The starting design was a 78-residue minibinder modelled against a glutaredoxin domain-containing protein from asterids.

Target sequence: MVIVTRLVANKAVVIFSKSSCCICHSIRTLICSFGANPTVYELDEHPDGQLIERELKALGCKPCIPSVFIGQELIGGANEIMSMHLRGHLVPMLIKERAIWL

Starting binder sequence: AEEEKFISSFEDAFEFAKELLEEAPSGRQYRQLFRLLSKAAFELFEKKVKNARLYRRLRRKFKALYEKYKKKIDELLA

Predicted starting complex, target first:
Amino acid sequence: MVIVTRLVANKAVVIFSKSSCCICHSIRTLICSFGANPTVYELDEHPDGQLIERELKALGCKPCIPSVFIGQELIGGANEIMSMHLRGHLVPMLIKERAIWL
Amino acid sequence: AEEEKFISSFEDAFEFAKELLEEAPSGRQYRQLFRLLSKAAFELFEKKVKNARLYRRLRRKFKALYEKYKKKIDELLA
Repeated sequence: MVIVTRLVANKAVVIFSKSSCCICHSIRTLICSFGANPTVYELDEHPDGQLIERELKALGCKPCIPSVFIGQELIGGANEIMSMHLRGHLVPMLIKERAIWL
Repeated sequence: AEEEKFISSFEDAFEFAKELLEEAPSGRQYRQLFRLLSKAAFELFEKKVKNARLYRRLRRKFKALYEKYKKKIDELLA
């Protein structure tokens, strides 16, 4: 988990993505719509992309993209983020982790 | 190959959006979410596709998929 831990350090929101992934862009767009400014890593364009994918899969990310970290903690993929949003928990978490504020 | 990658990604995004219908608290909230997800997918495709002929072909396919899924969703919400 060395690379992933380093990439998410000191970032309120991190999204691991690929450049042609419509679901990934949809999740990014949703999170941005609340005023967050996620750091996005495009694994197909990143020099360590294959190693990052291996680390994400070891964390239980299936599929490895999108993978969303909030407050340096893995929240999950598209299903987990959207379920959290539909249950009314995503925005409060973004506020709690200071990714956005009132 | 590039065209097929985008079409597959469109289909994955629309199917993902359709699956969320079961969790949405209201039909209105779901329709707002569906529009957001569809717009995001379209914006990504517009940003990535530079070839004019490919763009026009993918735009047509995207719109056809959008209408197909919107019809399914409208039927499920009826």

Two binder helices lay across a site made of two target helices and neighbouring loops. On binder helix 1, S9 hydrogen-bonded to the backbone of target S20 and C22, and F16 rested against target I23, A78, N79 and M82. On helix 2, L33, L36 and L37 covered target S26, T29, L30, M82 and L86 between them, L44 lay over target S20, C21, C22 and H25, and K48 formed a salt bridge with target E45. All structures and effects described here came from a predictive model, and none was measured. Every mutation was made in the binder, and each design was built from and compared with the running best, initially the starting design.

## Design 1

With K5->L, F16->Y and A41->F, predicted affinity decreased sharply. The model could not place this binder reliably, so its contacts were unknown. Previously K5 had touched target S20, F16 a largely nonpolar patch, and A41 target C22. Crowding by the ring at 41 or burial of the tyrosine hydroxyl could have been responsible.

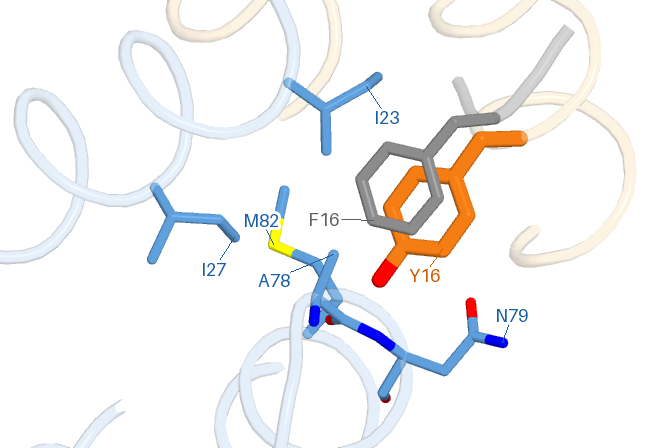
F16->Y beside target I23, A78, N79 and M82, with the old side chain gray, the new one orange and target residues blue. Only one of the repeated predictions is pictured each time, with dashes for its possible hydrogen bonds; a bond that most other predictions lack is treated as absent in the text.

## Design 2

The mutations P25->L, L33->F and K48->N sent computed binding far down. F33 kept the leucine's contacts with target M82 and L86, and L25, in the binder's loop, only grazed the target. The short, neutral N48 lost the salt bridge to target E45, a plausible cost, although removing a proline may also have loosened the loop.

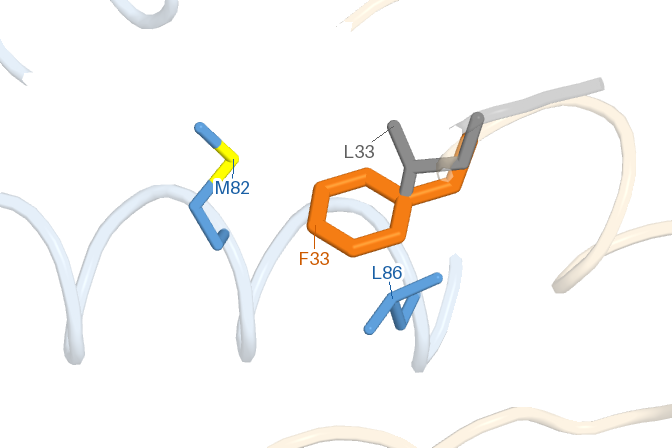
L33->F with target M82 and L86.

## Design 3

Combining L20->F and L37->F was expected to hurt. F20 added target N79 to its contacts with M82 and L86, while F37 stayed on target S26 and M82 but lost a backbone hydrogen bond to S26. Both rings bordered the same methionine and may have crowded it.

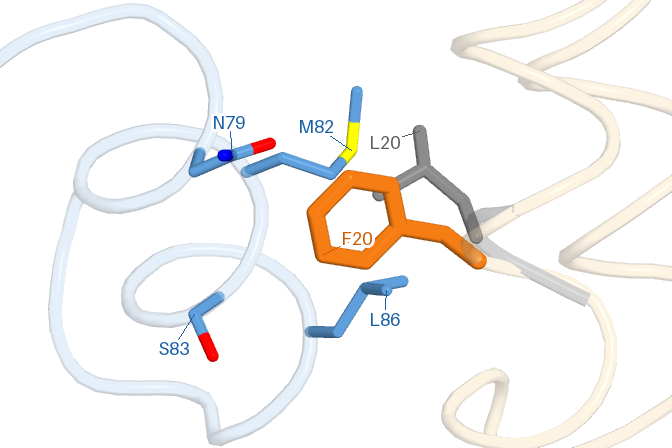
L20->F among target N79, M82, S83 and L86.

## Design 4

A41->S and K48->R together increased predicted affinity greatly, making this the running best. R48 kept the salt bridge to target E45 and added a hydrogen bond to the backbone of target S19, as arginine's broad guanidinium group allows. S41 remained against target C22, and binder F6 gained contact with target S20. The arginine offered the more visible explanation, but the two effects were not separated.

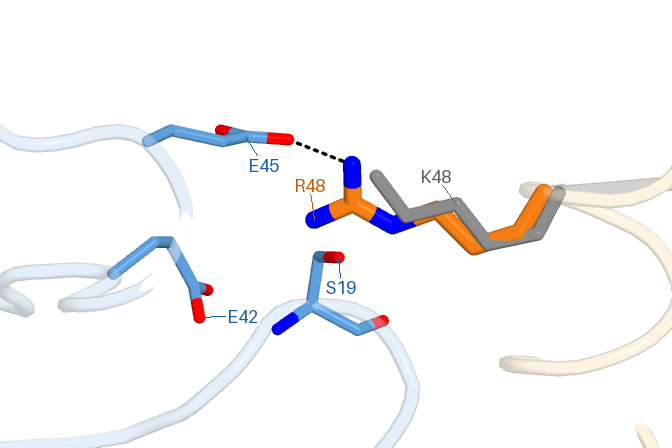
K48->R with target S19, E42 and E45.

## Design 5

Carrying L20->Q and Q29->M, the binder was less likely to bind, by the model. M29 extended its contact from target L86 to H85, but binder L33 lost L86. Q20 put a polar amide against target M82, probably a poorer partner for methionine than leucine had been.

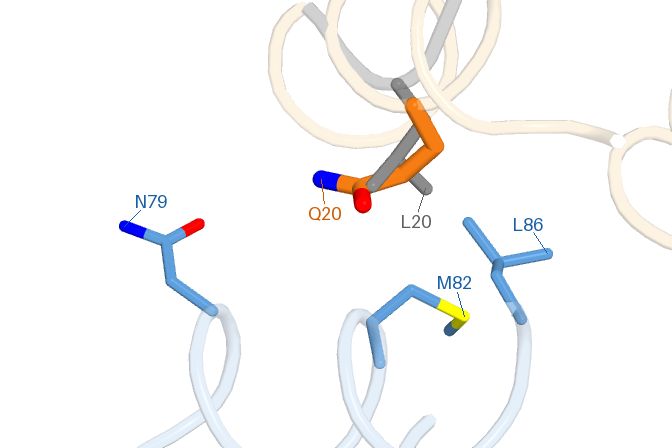
L20->Q near target N79, M82 and L86.

## Design 6

After E22->R and L37->F, computed binding went up, and both were carried forward. Position 22 had no consistent target contact before or after. In the running best L37 had rested on target S26 alone, whereas F37 also reached M82, and aromatic rings pair well with methionine. This suggested that F37 was useful alongside L20, though an indirect effect of R22 remained possible.

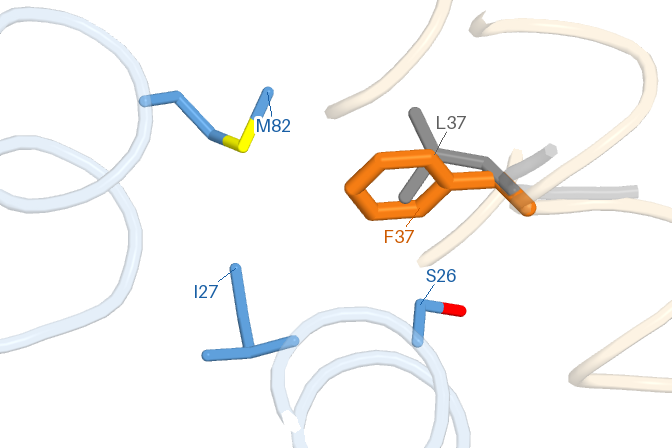
L37->F beside target S26, I27 and M82.

## Design 7

S9->F, S41->F and L44->H were expected to hurt badly. No dependable binding arrangement emerged. All three original residues had touched target C22, so the larger rings probably overfilled the space around it. Phenylalanine at 9 also lacked the hydroxyl suited to hydrogen bonding with the target backbone.

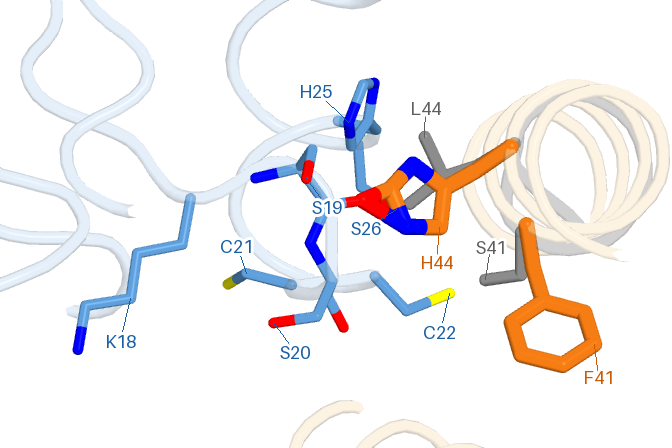
L44->H and S41->F around target S19 to C22, H25 and S26.

## Design 8

The pair E23->K and A40->S left predicted affinity essentially unchanged and was not retained. K23 hydrogen-bonded to target S83, which E23 had only skimmed, and S40 did so to target S26. However, contacts from binder A40 to target H25, A13 to C22 and L36 to S26 disappeared. The new bonds may merely have offset lost packing and displaced water.

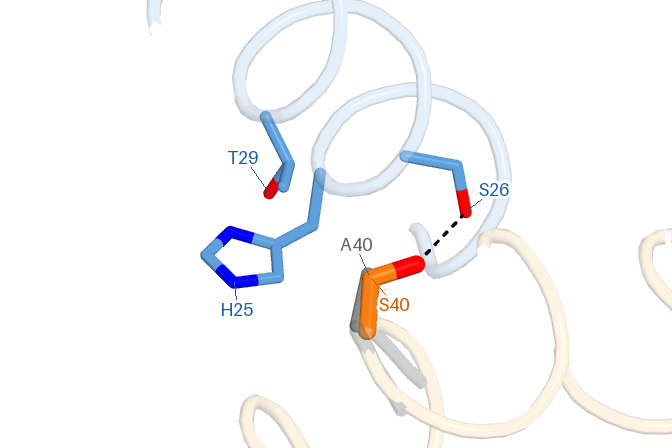
A40->S with target H25, S26 and T29.

## Design 9

When E23->R was paired with S41->K, computed binding fell steeply. The model did not settle on a pose. E23 had been peripheral, near target S83 and L86, and had tolerated lysine in design 8. The likelier cause was thus the long, charged K41, placed where a small serine had fitted against target C22.

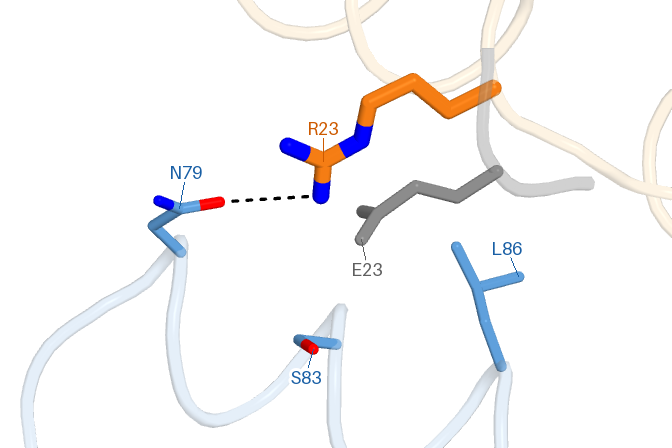
E23->R near target N79, S83 and L86.

## Design 10

L36->M with A40->V lowered predicted affinity. M36 kept target L30 but lost S26. V40 added target T29 to its contacts with H25 and S26, yet binder A13 lost target C22 and L44 lost C21. The branched valine may have propped the helices apart.

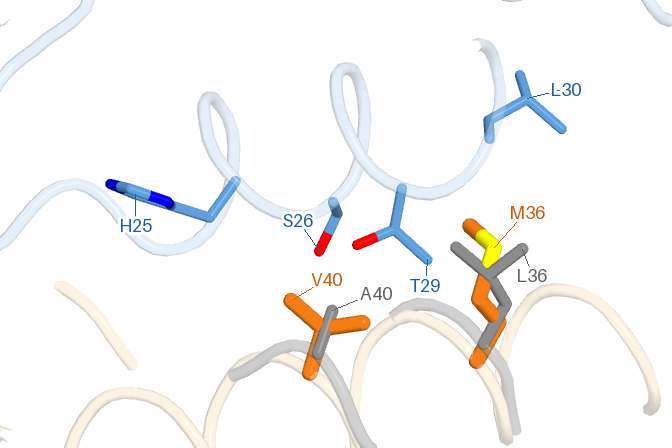
A40->V and L36->M along target H25, S26, T29 and L30.

## Design 11

F6->Y and F37->A made the binder much less likely to bind, by the model. Y6 still lay on target S20, but A37 lost target M82 and scarcely reached S26. Removing the ring probably left a gap in the middle of the interface, consistent with the reading of design 6.

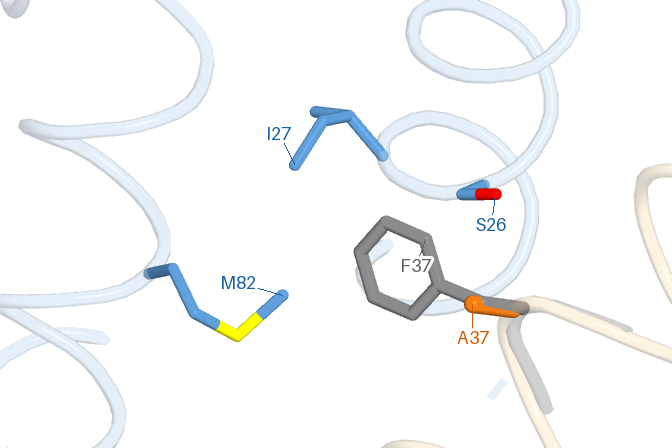
F37->A beside target S26, I27 and M82.

## Design 12

Computed binding went down with F10->L, D12->A and L36->I. L10 retreated to the fringe of target C22, and I36 traded target S26 and L30 for T29. Position 12 remained marginal to target I23, while binder R48 still bonded to target S19 but no longer through its backbone. Poorer nonpolar packing at either 10 or 36 could have explained the decline.

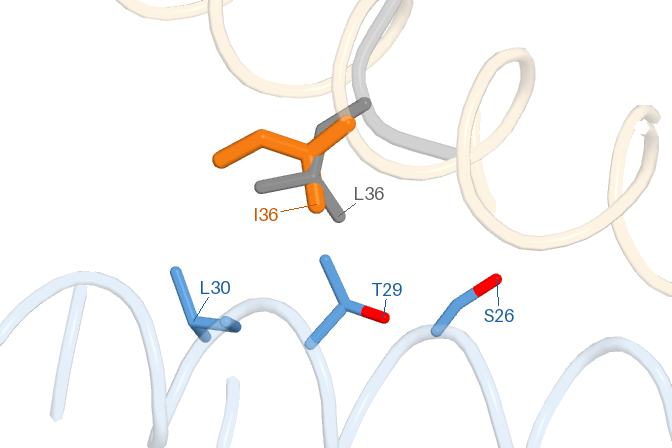
L36->I with target S26, T29 and L30.

## Design 13

Introducing L20->F and E43->S decreased predicted affinity. F20 spread from target M82 to N79 and L86, but binder L36 lost target S26. S43, like the glutamate, only brushed target H25. As in design 3, F20 accompanied F37 in a poorer design, suggesting that an extra ring fitted badly here despite its wider reach.

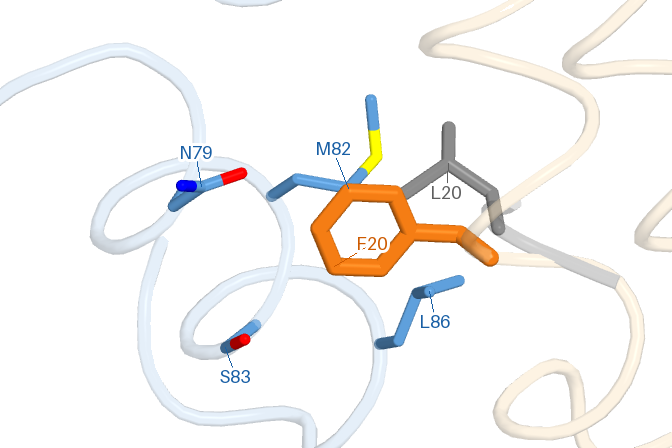
L20->F with target N79, M82, S83 and L86.

## Design 14

F37->Y plus L44->E was expected to hurt severely. The binder's position became too uncertain to assign contacts. Both mutations put polar groups where hydrocarbon had covered the target: a hydroxyl near S26 and M82, and a carboxylate near C21, C22 and H25. Either would have been costly to bury without a partner.

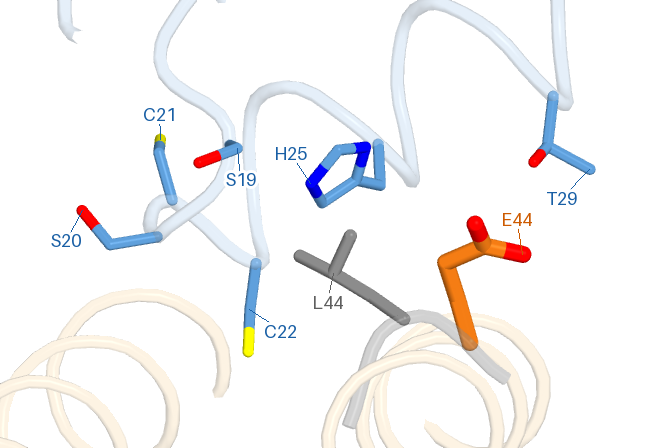
L44->E near target S20, C21, C22 and H25.

## Design 15

With S9->K and D12->Y, computed binding dropped a long way. Y12 gained packing against target I23, but K9 lost the hydrogen bonds to the backbone of target S20 and C22. Binder F6 also left S20, and F10 and A13 left C22. The long lysine had probably pushed this end of helix 1 off the target.

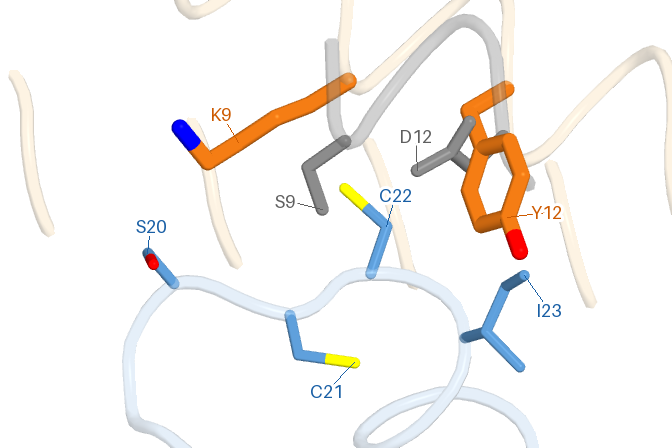
S9->K and D12->Y along target S20, C21, C22 and I23.

## Design 16

L21->V and S41->A produced a large decrease in predicted affinity. The contacts did not explain it: A41 lay against target C22 as the serine had, and position 21 made no lasting target contact. The serine hydroxyl may have mattered, or valine, a poorer helix former than leucine, may have unsettled the binder's fold.

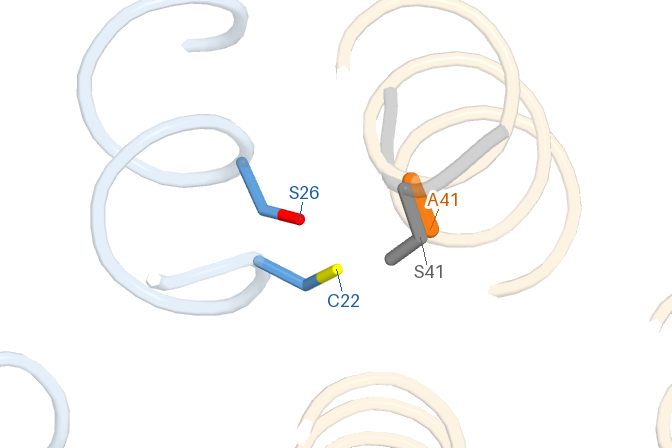
S41->A with target C22 and S26.

## Design 17

K5->R, A40->G and K47->M were together expected to help, and this design became the running best. R5 and G40 touched the target less than their predecessors, at S20 and at H25 and S26 respectively, while M47 came just within reach of H25. Binder L36 gained a backbone hydrogen bond to target S26 and E43 a hydrogen bond to H25, although A13 lost target C22 and L33 lost M82. Glycine may have let helix 2 sit closer, but its effect was not isolated.

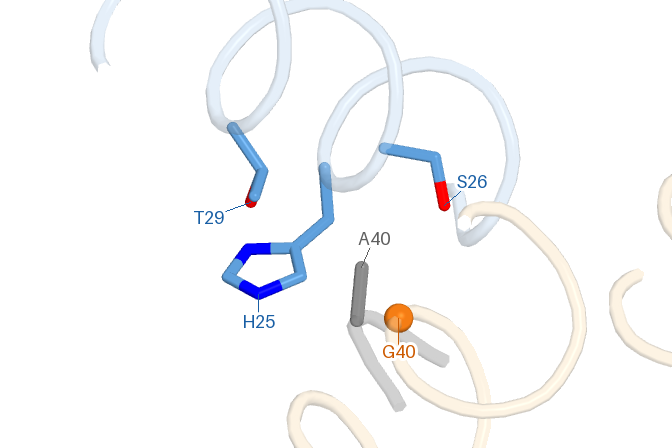
A40->G facing target H25, S26 and T29.

## Design 18

Given F6->M, F10->L and Q32->A, the binder was less likely to bind, by the model. M6 and L10 made only glancing contact with target S20 and C22, where the rings had rested, and position 32 stayed clear of the target. Binder R48 also lost its bond to the backbone of target S19. Together with design 12, this pointed to a preference for phenylalanine at 10.

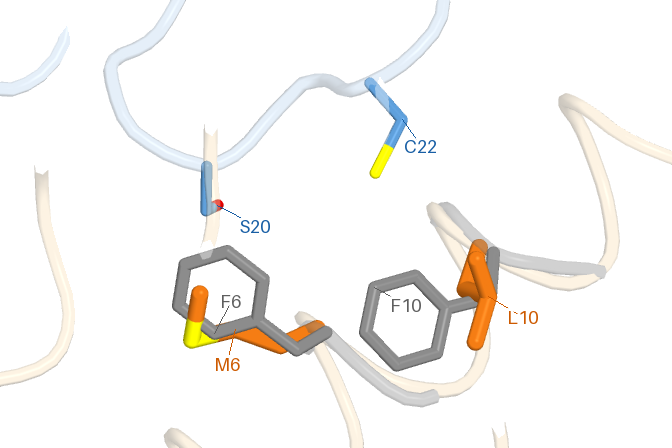
F6->M and F10->L with target S20 and C22.

## Design 19

Following A13->W and G40->Y, predicted affinity decreased drastically. The model found no trustworthy placement. A13 had lain near target C22 and I23, and G40 near H25 and S26, both with only light contact. These positions probably faced the target helix too closely to accept large rings.

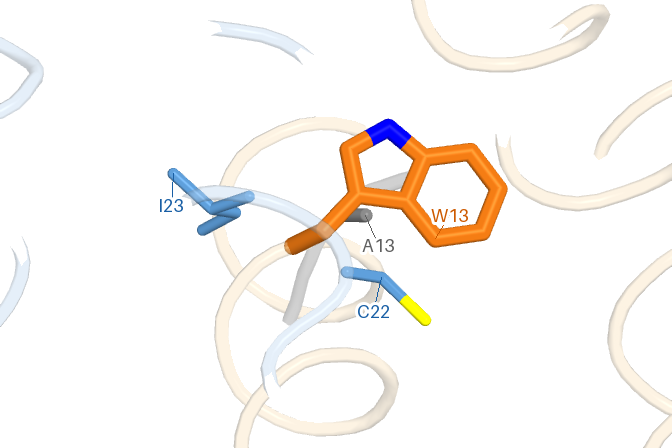
A13->W near target C22 and I23, with the variant laid onto the earlier design's pose.

## The final design and the target's preferences

Design 17 was the best overall, with a confidently modelled interface and much higher predicted affinity than the start. It carried K5->R, E22->R, L37->F, A40->G, A41->S, K47->M and K48->R.

Final binder sequence: AEEERFISSFEDAFEFAKELLREAPSGRQYRQLFRLFSKGSFELFEMRVKNARLYRRLRRKFKALYEKYKKKIDELLA

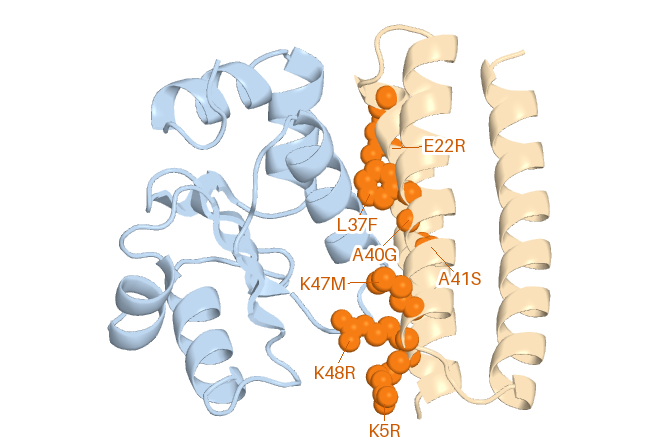
The whole final complex, with the target pale blue, the binder pale orange and side chains that differ from the start as orange spheres.

Because mutations always came in groups, the preferences at single positions were inferences. Around target S20 to C22, the predictions favored small serines at binder positions 9 and 41, with S9 bonding to the target backbone, surrounded by nonpolar F6, F10 and L44. Toward target I23 and M82 they favored F16 and F37, with leucine at 20, while L33 and L36 covered target L86 and L30. Against target H25 and S26 they favored little or no side chain at 40, with E43 bonding to H25. At the acidic edge they favored arginine at 48, which in the final model bridged target E42 and E45 and bonded to the S19 backbone.

The predictions argued against bulky residues at binder positions 9, 13, 40 and 41, polar replacements at 16, 20, 37 and 44, a ring at 20, shrinking 10 or 37, and losing the positive charge at 48.